# Refining a minibinder against ribosomal protein eL30

The target is large ribosomal subunit protein eL30 from Methanomicrobia: MTKAKRVEYADVNRELQKVISDGKVVLGARETKKALRRRDAKLVIHASNCPQSLKYEIKELCEEAGVPIHEYHANSIELGLACGKPYSVASLCVLDTGGTDILRVLASSKVSGSGSDER

The starting design is a 70-residue minibinder: GGYLNALYAYLERNFEDVSLDLLLATISDPDFRERVINIYEIGKKRQAKDPKKFRAYIKFLIRYVRDQNQ

Modelled complex:
Amino acid sequence: MTKAKRVEYADVNRELQKVISDGKVVLGARETKKALRRRDAKLVIHASNCPQSLKYEIKELCEEAGVPIHEYHANSIELGLACGKPYSVASLCVLDTGGTDILRVLASSKVSGSGSDER
Amino acid sequence: GGYLNALYAYLERNFEDVSLDLLLATISDPDFRERVINIYEIGKKRQAKDPKKFRAYIKFLIRYVRDQNQ
């Protein structure tokens, strides 16, 4: 992994931990979709191996709700671990950022790594 | 083969702070090693007051590392 990225994976995990502690996060696809339909969502993060059908459904809901969506750098096992959980998390939804910098940290990673992402 | 499997089983049963160095020694990819360190610190911080939850988290992490090293 090169150091050319402006946001290191540790920075993403650190800010995610702050959101879990100081904000409000729901874990899992069912809870993510519920939050999006209720217009409670502020941000969605999904694992790199999130099933394509689920990813497509969540993307459509995010577009309808005007909610940013981010693909986590690792698979659902690692995303679950990054949330402090001993189980896989395919997607999660931030309902309240709690005053953290999560949106800015992810936006910075998009700017510096835009040549690699992907859409 | 058999040594690493025995090491992972030992770590699942007997994990202490010094055991992290043993787990990391099984990881050749430096980027993955750094991620595992970060993940360990997350679990340690969040489960500081609940040893059972910490052990469950650590077992899950050890199994993930083992599976990545096939």
């Amino acid at each position: 992994m090169t150091k050319a990225k402006r946001v290191e994976y540790a920075d993403v995990n650190r800010e995610l931990q702050k959101v879990i502690s100081d904000g409000k996060v729901v874990l899992g696809a069912r809870e993510t979709k519920k939050a999006l339909r209720r217009r409670d969502a502020k941000l969605v993060i999904h694992a790199s191996n999130c099933p394509q059908s689920l990813k497509y459904e969540i993307k459509e809901l995010c577009e309808e709700a005007g909610v940013p969506i981010h693909e986590y750098h690792a698979n659902s096992i690692e995303l679950g671990l990054a949330c402090g959980k001993p189980y896989s998390v395919a997607s999660l939804c931030v309902l309240d950022t709690g005053g953290t910098d999560i949106l800015r940290v992810l936006a910075s990673s998009k700017v510096s790594g835009s040549g690699s992402d992907e859409r | 083969g058999g040594y690493l499997n025995a090491l992972y089983a030992y770590l699942e049963r007997n994990f202490e702070d010094v055991s992290l160095d043993l787990l990391l020694a099984t990881i050749s990819d430096p980027d993955f090693r750094e991620r595992v360190i970060n993940i360990y610190e997350i679990g340690k911080k969040r489960q500081a007051k609940d040893p059972k939850k910490f052990r469950a988290y650590i077992k899950f992490l050890i199994r993930y590392v083992r599976d990545q090293n096939q």

The site includes the target's helical residues N13, Q17, I77, E78, L81 and A82, and a loop containing G84 to Y87. The binder faces it with helix 3 (including R35, L39's predecessor I39, I42 and R46) and helix 4 (Y57, F60, L61 and Y64). Every structure and outcome here comes from computation, not measurement. Each candidate is built on, and compared with, the best design so far, called the current lead.

## 1. I39L

With I39L in helix 3, computed binding goes up sharply. Isoleucine rests against target E78 and L81; leucine keeps both and also reaches A82, while binder I42 picks up target N13. Moving the branch farther from the backbone probably gives a closer fit. This candidate becomes the current lead.

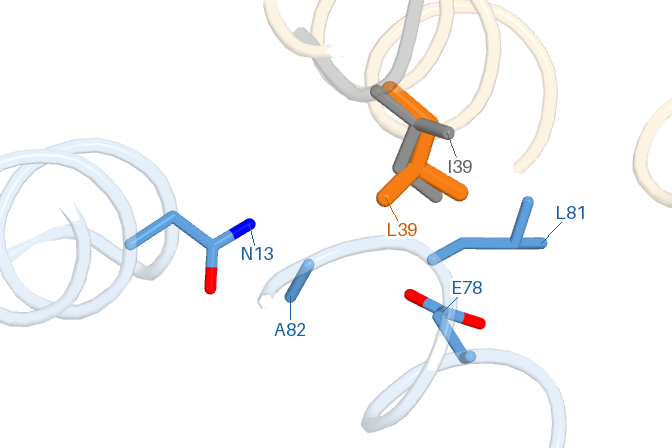
I39L, with the old side chain gray, the new one orange, and target N13, E78, L81 and A82 blue. The close-ups each come from a single predicted structure, whose polar contacts are dashed; only those that persist from model to model count as bonds in the text.

## 2. E16G and N38S

Pairing E16G with N38S brings a predicted gain. Loop position 16 has no lasting target contact either way. In helix 3, serine gives up asparagine's hydrogen bond to target N13, while binder R46 gains one to the backbone of target Q17. These contacts do not clearly explain the gain or show which change is responsible. Both are carried forward.

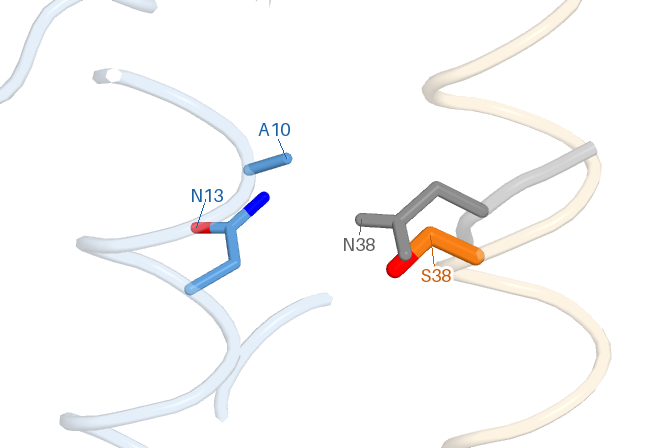
N38S beside target A10 and N13.

## 3. R13K

R13K leaves computed binding about the same. This binder position in helix 1 stays positively charged, and neither side chain steadily engages the target. The change is not kept.

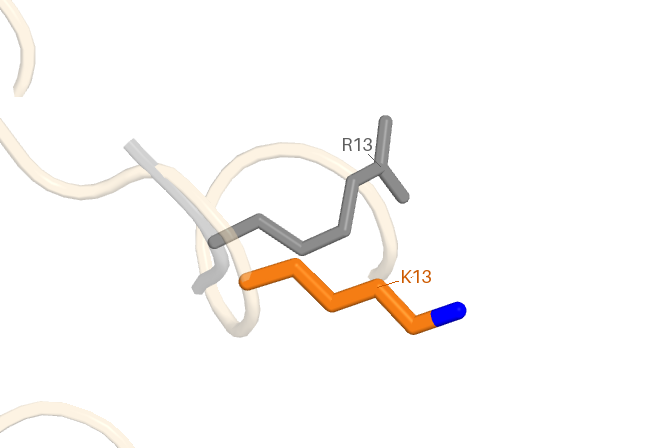
R13K, with no target residue near enough to draw.

## 4. F32L and L39N

Together, F32L and L39N in helix 3 produce a large predicted loss. Position 32 has no persistent target contact before or after. N39 retains target L81 but loses E78 and A82. A polar amide plausibly suits this packed spot poorly, although F32L could also disturb the binder's fold. Both are discarded.

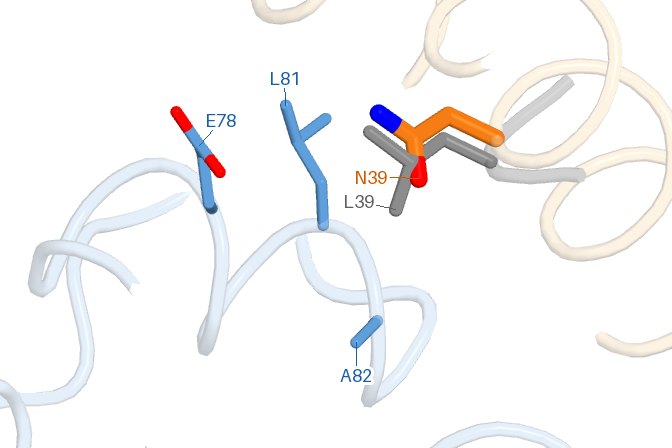
L39N with target E78, L81 and A82.

## 5. R46L and L61K

The candidate carrying R46L and L61K is expected to be a much weaker binder. In the current lead, R46 hydrogen-bonds to target Q17 and S21, and L61 lies against target L81. The candidate cannot be placed reliably, so its contacts are unknown. A charge beside hydrophobic L81 may be costly, but the pair does not isolate that effect. The current lead stands.

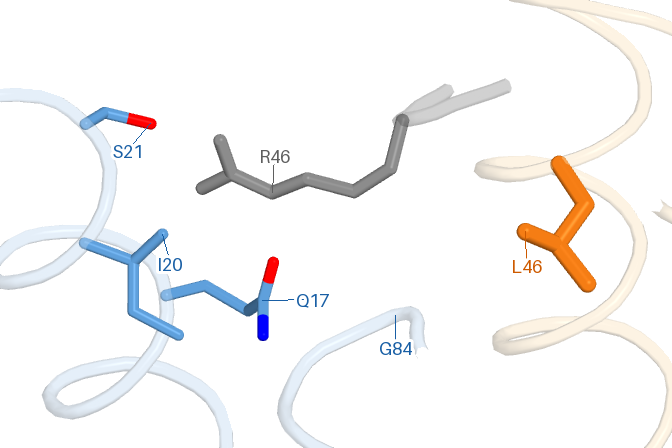
R46L laid onto the earlier design's pose, near target Q17, I20, S21 and G84.

## 6. Y64K

Y64K in helix 4 sends computed binding steeply down. Tyrosine covers target I77, E78 and L81 and hydrogen-bonds to E78. Lysine might seem a natural partner for that glutamate, yet no trustworthy bound arrangement emerges. The ring's broad surface probably matters more than an opposite charge, and Y64 stays.

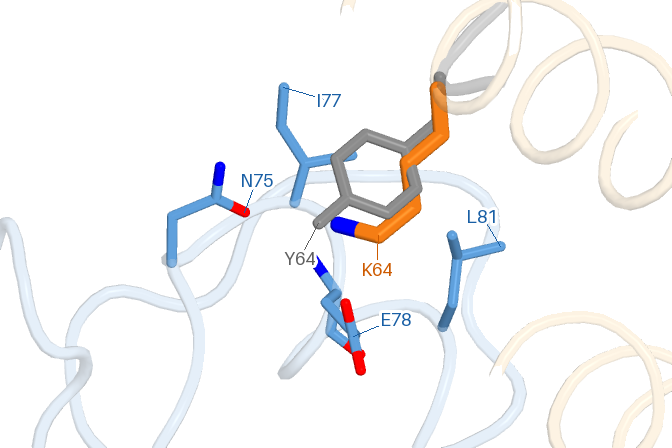
Y64K overlaid on the earlier pose, with target N75, I77, E78 and L81.

## 7. Y57M

A large predicted loss follows Y57M in helix 4. Tyrosine touches target L81, G84 and K85 and hydrogen-bonds to the L81 backbone. Methionine reaches L81, G84 and P86 but has no hydroxyl to make that bond. Binder R46 also loses contacts, and binder K53 approaches the like-charged target K85, suggesting that tyrosine helps position the wider interface. The change is dropped.

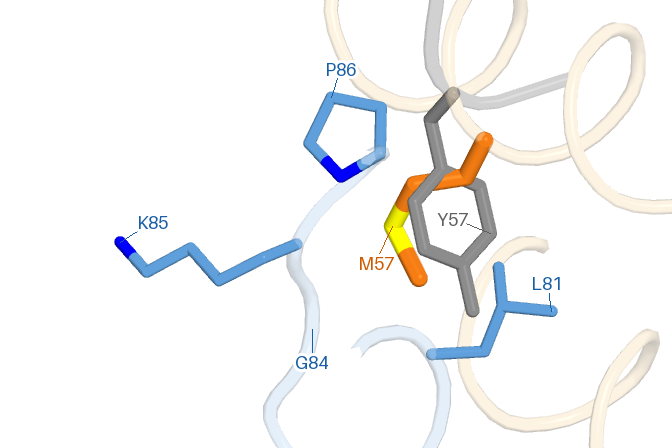
Y57M among target L81, G84, K85 and P86.

## 8. F60K and Y64R

When F60K accompanies Y64R, computed binding falls a long way. F60 normally sits against target I77, L81, P86 and Y87, next to the patch under binder Y64. The candidate has no dependable placement, plausibly because two charged chains replace rings on a largely nonpolar surface. Neither change is kept.

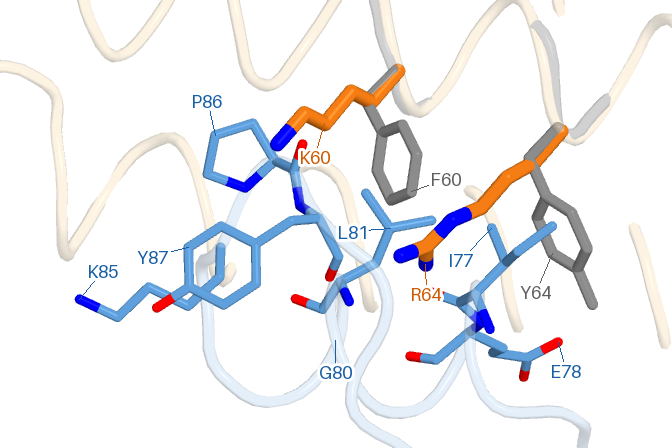
F60K and Y64R laid onto the earlier pose, with target residues including I77, E78, L81, P86 and Y87.

## 9. L61A

L61A is expected to make a far weaker binder. Leucine presses against target L81, whereas alanine only grazes it. Binder R35 and L39 also lose their packing against target E78, so bulk here may support the neighboring helix as well. The current lead keeps L61.

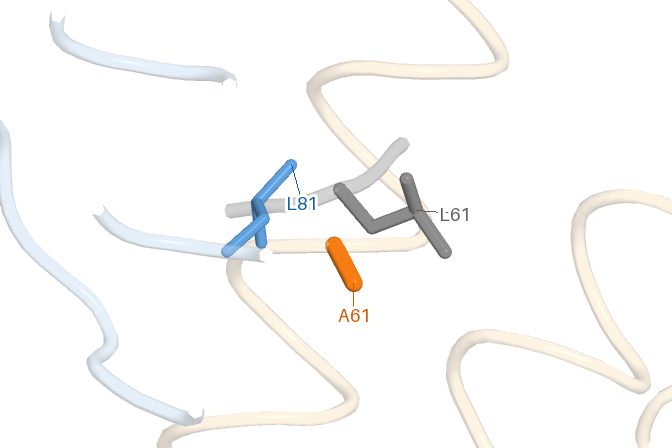
L61A next to target L81.

## 10. G16E and R46L

Combining G16E with R46L leaves computed binding essentially level. The restored loop glutamate finds no steady partner on the target. L46 gives up arginine's hydrogen bonds to target Q17 and S21 and just brushes G84, while binder S38 gains a hydrogen bond to target N13. Arginine's bonds may be dispensable, or opposing effects may cancel. The pair is not adopted.

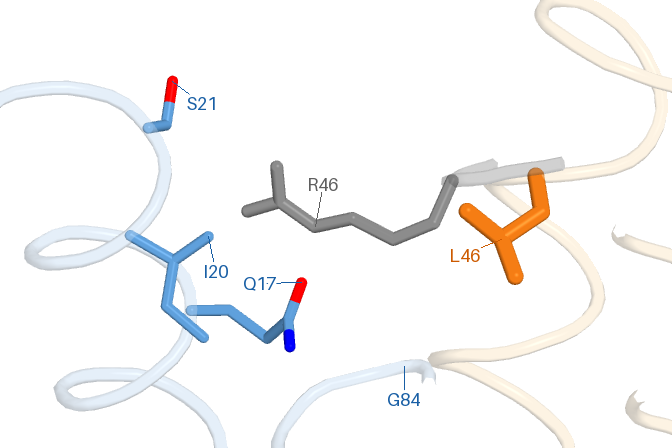
R46L with target Q17, I20, S21 and G84.

## 11. R35K

R35K in helix 3 causes a large predicted loss. Like arginine, lysine lies against target E78 and forms a salt bridge with it, though binder L39 loses its contact there. The contacts hardly explain so large a drop; arginine's longer reach and flat tip may matter. R35 remains.

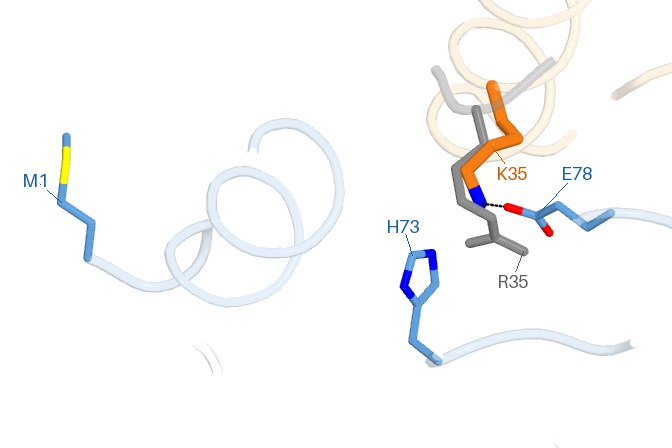
R35K near target M1, H73 and E78.

## 12. I42V

Computed binding holds roughly steady with I42V in helix 3. Valine, one carbon smaller, keeps target Q17 but no longer reaches A82. Binder R46 also loses its hydrogen bonds to target Q17 and S21, again suggesting that they contribute little. The current lead is unchanged.

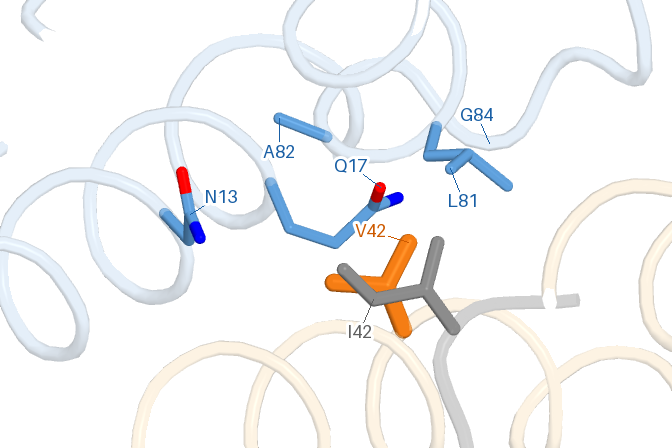
I42V amid target N13, Q17, L81, A82 and G84.

## 13. Y57P and F60H

With Y57P and F60H, the candidate is expected to be a much weaker binder. Both original rings contact target L81 and the adjoining loop; their replacements yield no reliable complex. Proline may distort helix 4, and histidine is more polar than phenylalanine, but their effects cannot be separated. Both are set aside.

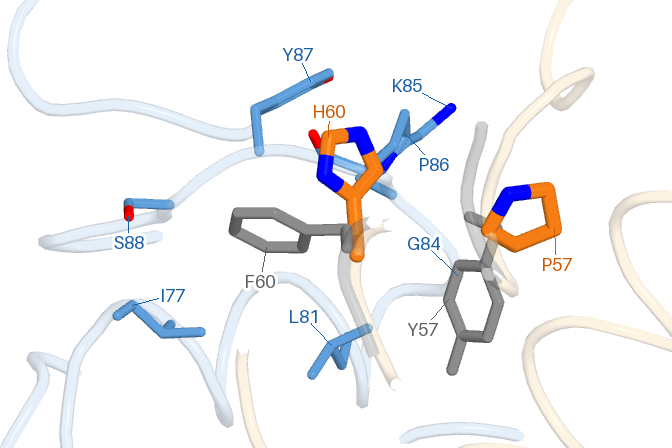
Y57P and F60H overlaid on the earlier pose, with target I77, L81 and G84 to S88.

## 14. R35W

R35W drives computed binding far down. Tryptophan touches target N13 and E78 and hydrogen-bonds to E78, but cannot replace arginine's salt bridge. Binder D31 loses its own salt bridge to target R6, and binder L39 loses target E78, as it does with R35K. Position 35 seems to need both arginine's charge and its shape, and the change is rejected.

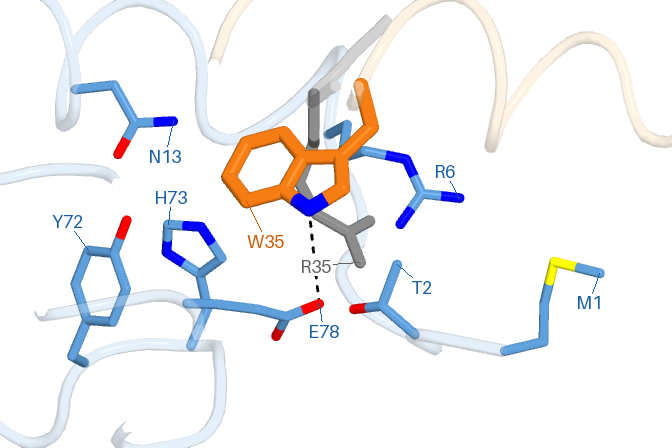
R35W with target residues including R6, N13, H73 and E78.

## 15. A56M

A56M in helix 4 makes no clear difference to computed binding. Alanine already touches target P86, and the longer methionine finds no additional partner. A56 is retained.

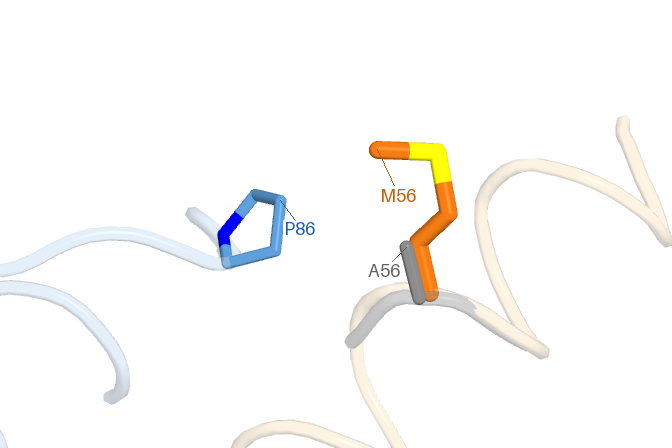
A56M beside target P86.

## 16. R46L

On its own, R46L gives a predicted gain. Arginine's hydrogen bonds to target Q17 and S21 and its contact with I20 give way to a glancing touch on G84. Elsewhere, binder R35 gains target Y9 and A10, while binder D31 loses its salt bridge to target R6. Helix 3 may settle more favorably, though the contacts leave the cause uncertain. This candidate becomes the current lead.

In hindsight, L61K is the likely problem in candidate 5, and G16E appears to cancel the gain in candidate 10.

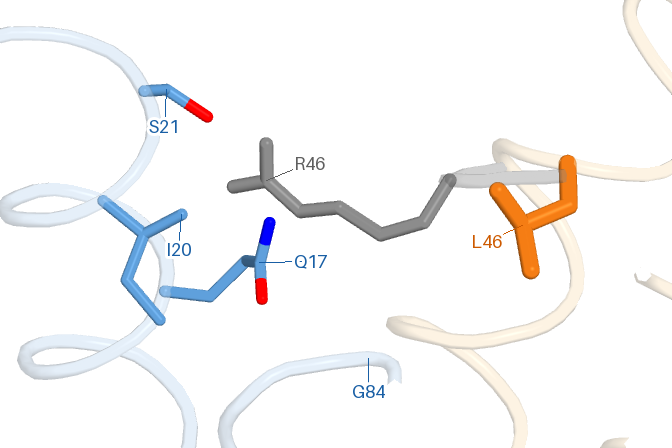
R46L alongside target Q17, I20, S21 and G84.

## 17. V18G and Q47E

Adding V18G and Q47E raises computed binding. Neither loop position 18 nor position 47 in helix 3 holds a steady target contact before or after, so direct contacts do not explain the gain. Loop flexibility or longer-range charge effects could contribute, and neither change can be credited alone. Both are kept.

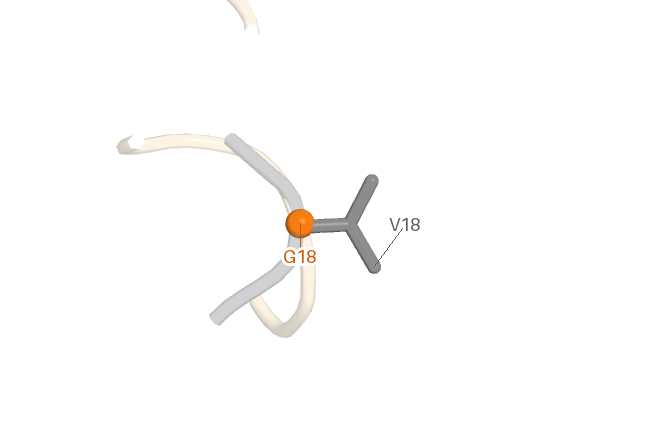
V18G, with no target residue close enough to show.

## The final design

Candidate 17 is the best overall. It carries E16G, V18G, N38S, I39L, R46L and Q47E, and is expected to be a much stronger binder than the starting design.

Final sequence: GGYLNALYAYLERNFGDGSLDLLLATISDPDFRERVISLYEIGKKLEAKDPKKFRAYIKFLIRYVRDQNQ

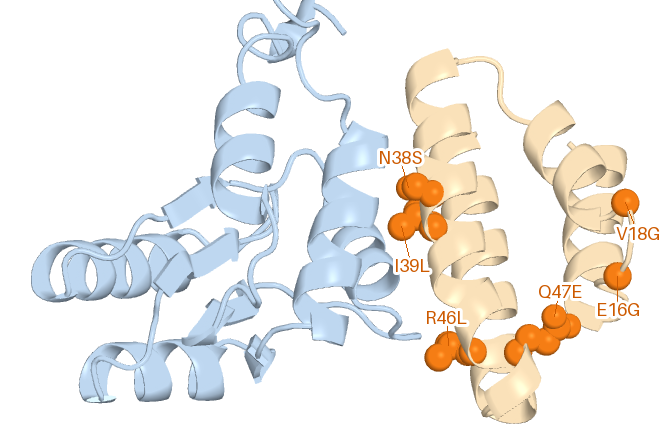
The final complex, with the target pale blue, the binder pale orange and side chains that differ from the start as orange spheres.

## What this target wants from a binder

The predictions favor a hydrophobic cluster around target L81, supplied by binder L39, Y57, F60, L61 and Y64. Leucine suits positions 39 and 61, and aromatic rings suit 57, 60 and 64, although F60 is changed only in pairs. The two tyrosines add hydrogen bonds, Y57 to the backbone of target L81 and Y64 to target E78. That glutamate also forms a salt bridge with binder position 35, where arginine is strongly preferred over lysine or tryptophan.

The edges are more forgiving. Binder position 42 tolerates valine, 56 tolerates methionine, and 46 does better with leucine than with hydrogen-bonding arginine. In the final model, binder S38 hydrogen-bonds to target N13 and binder E41 forms a salt bridge with target R14, though neither contact is tested alone.

The predictions argue against putting charged or strongly polar side chains in the cluster, shrinking L61, removing either tyrosine ring and, probably, placing proline in helix 4.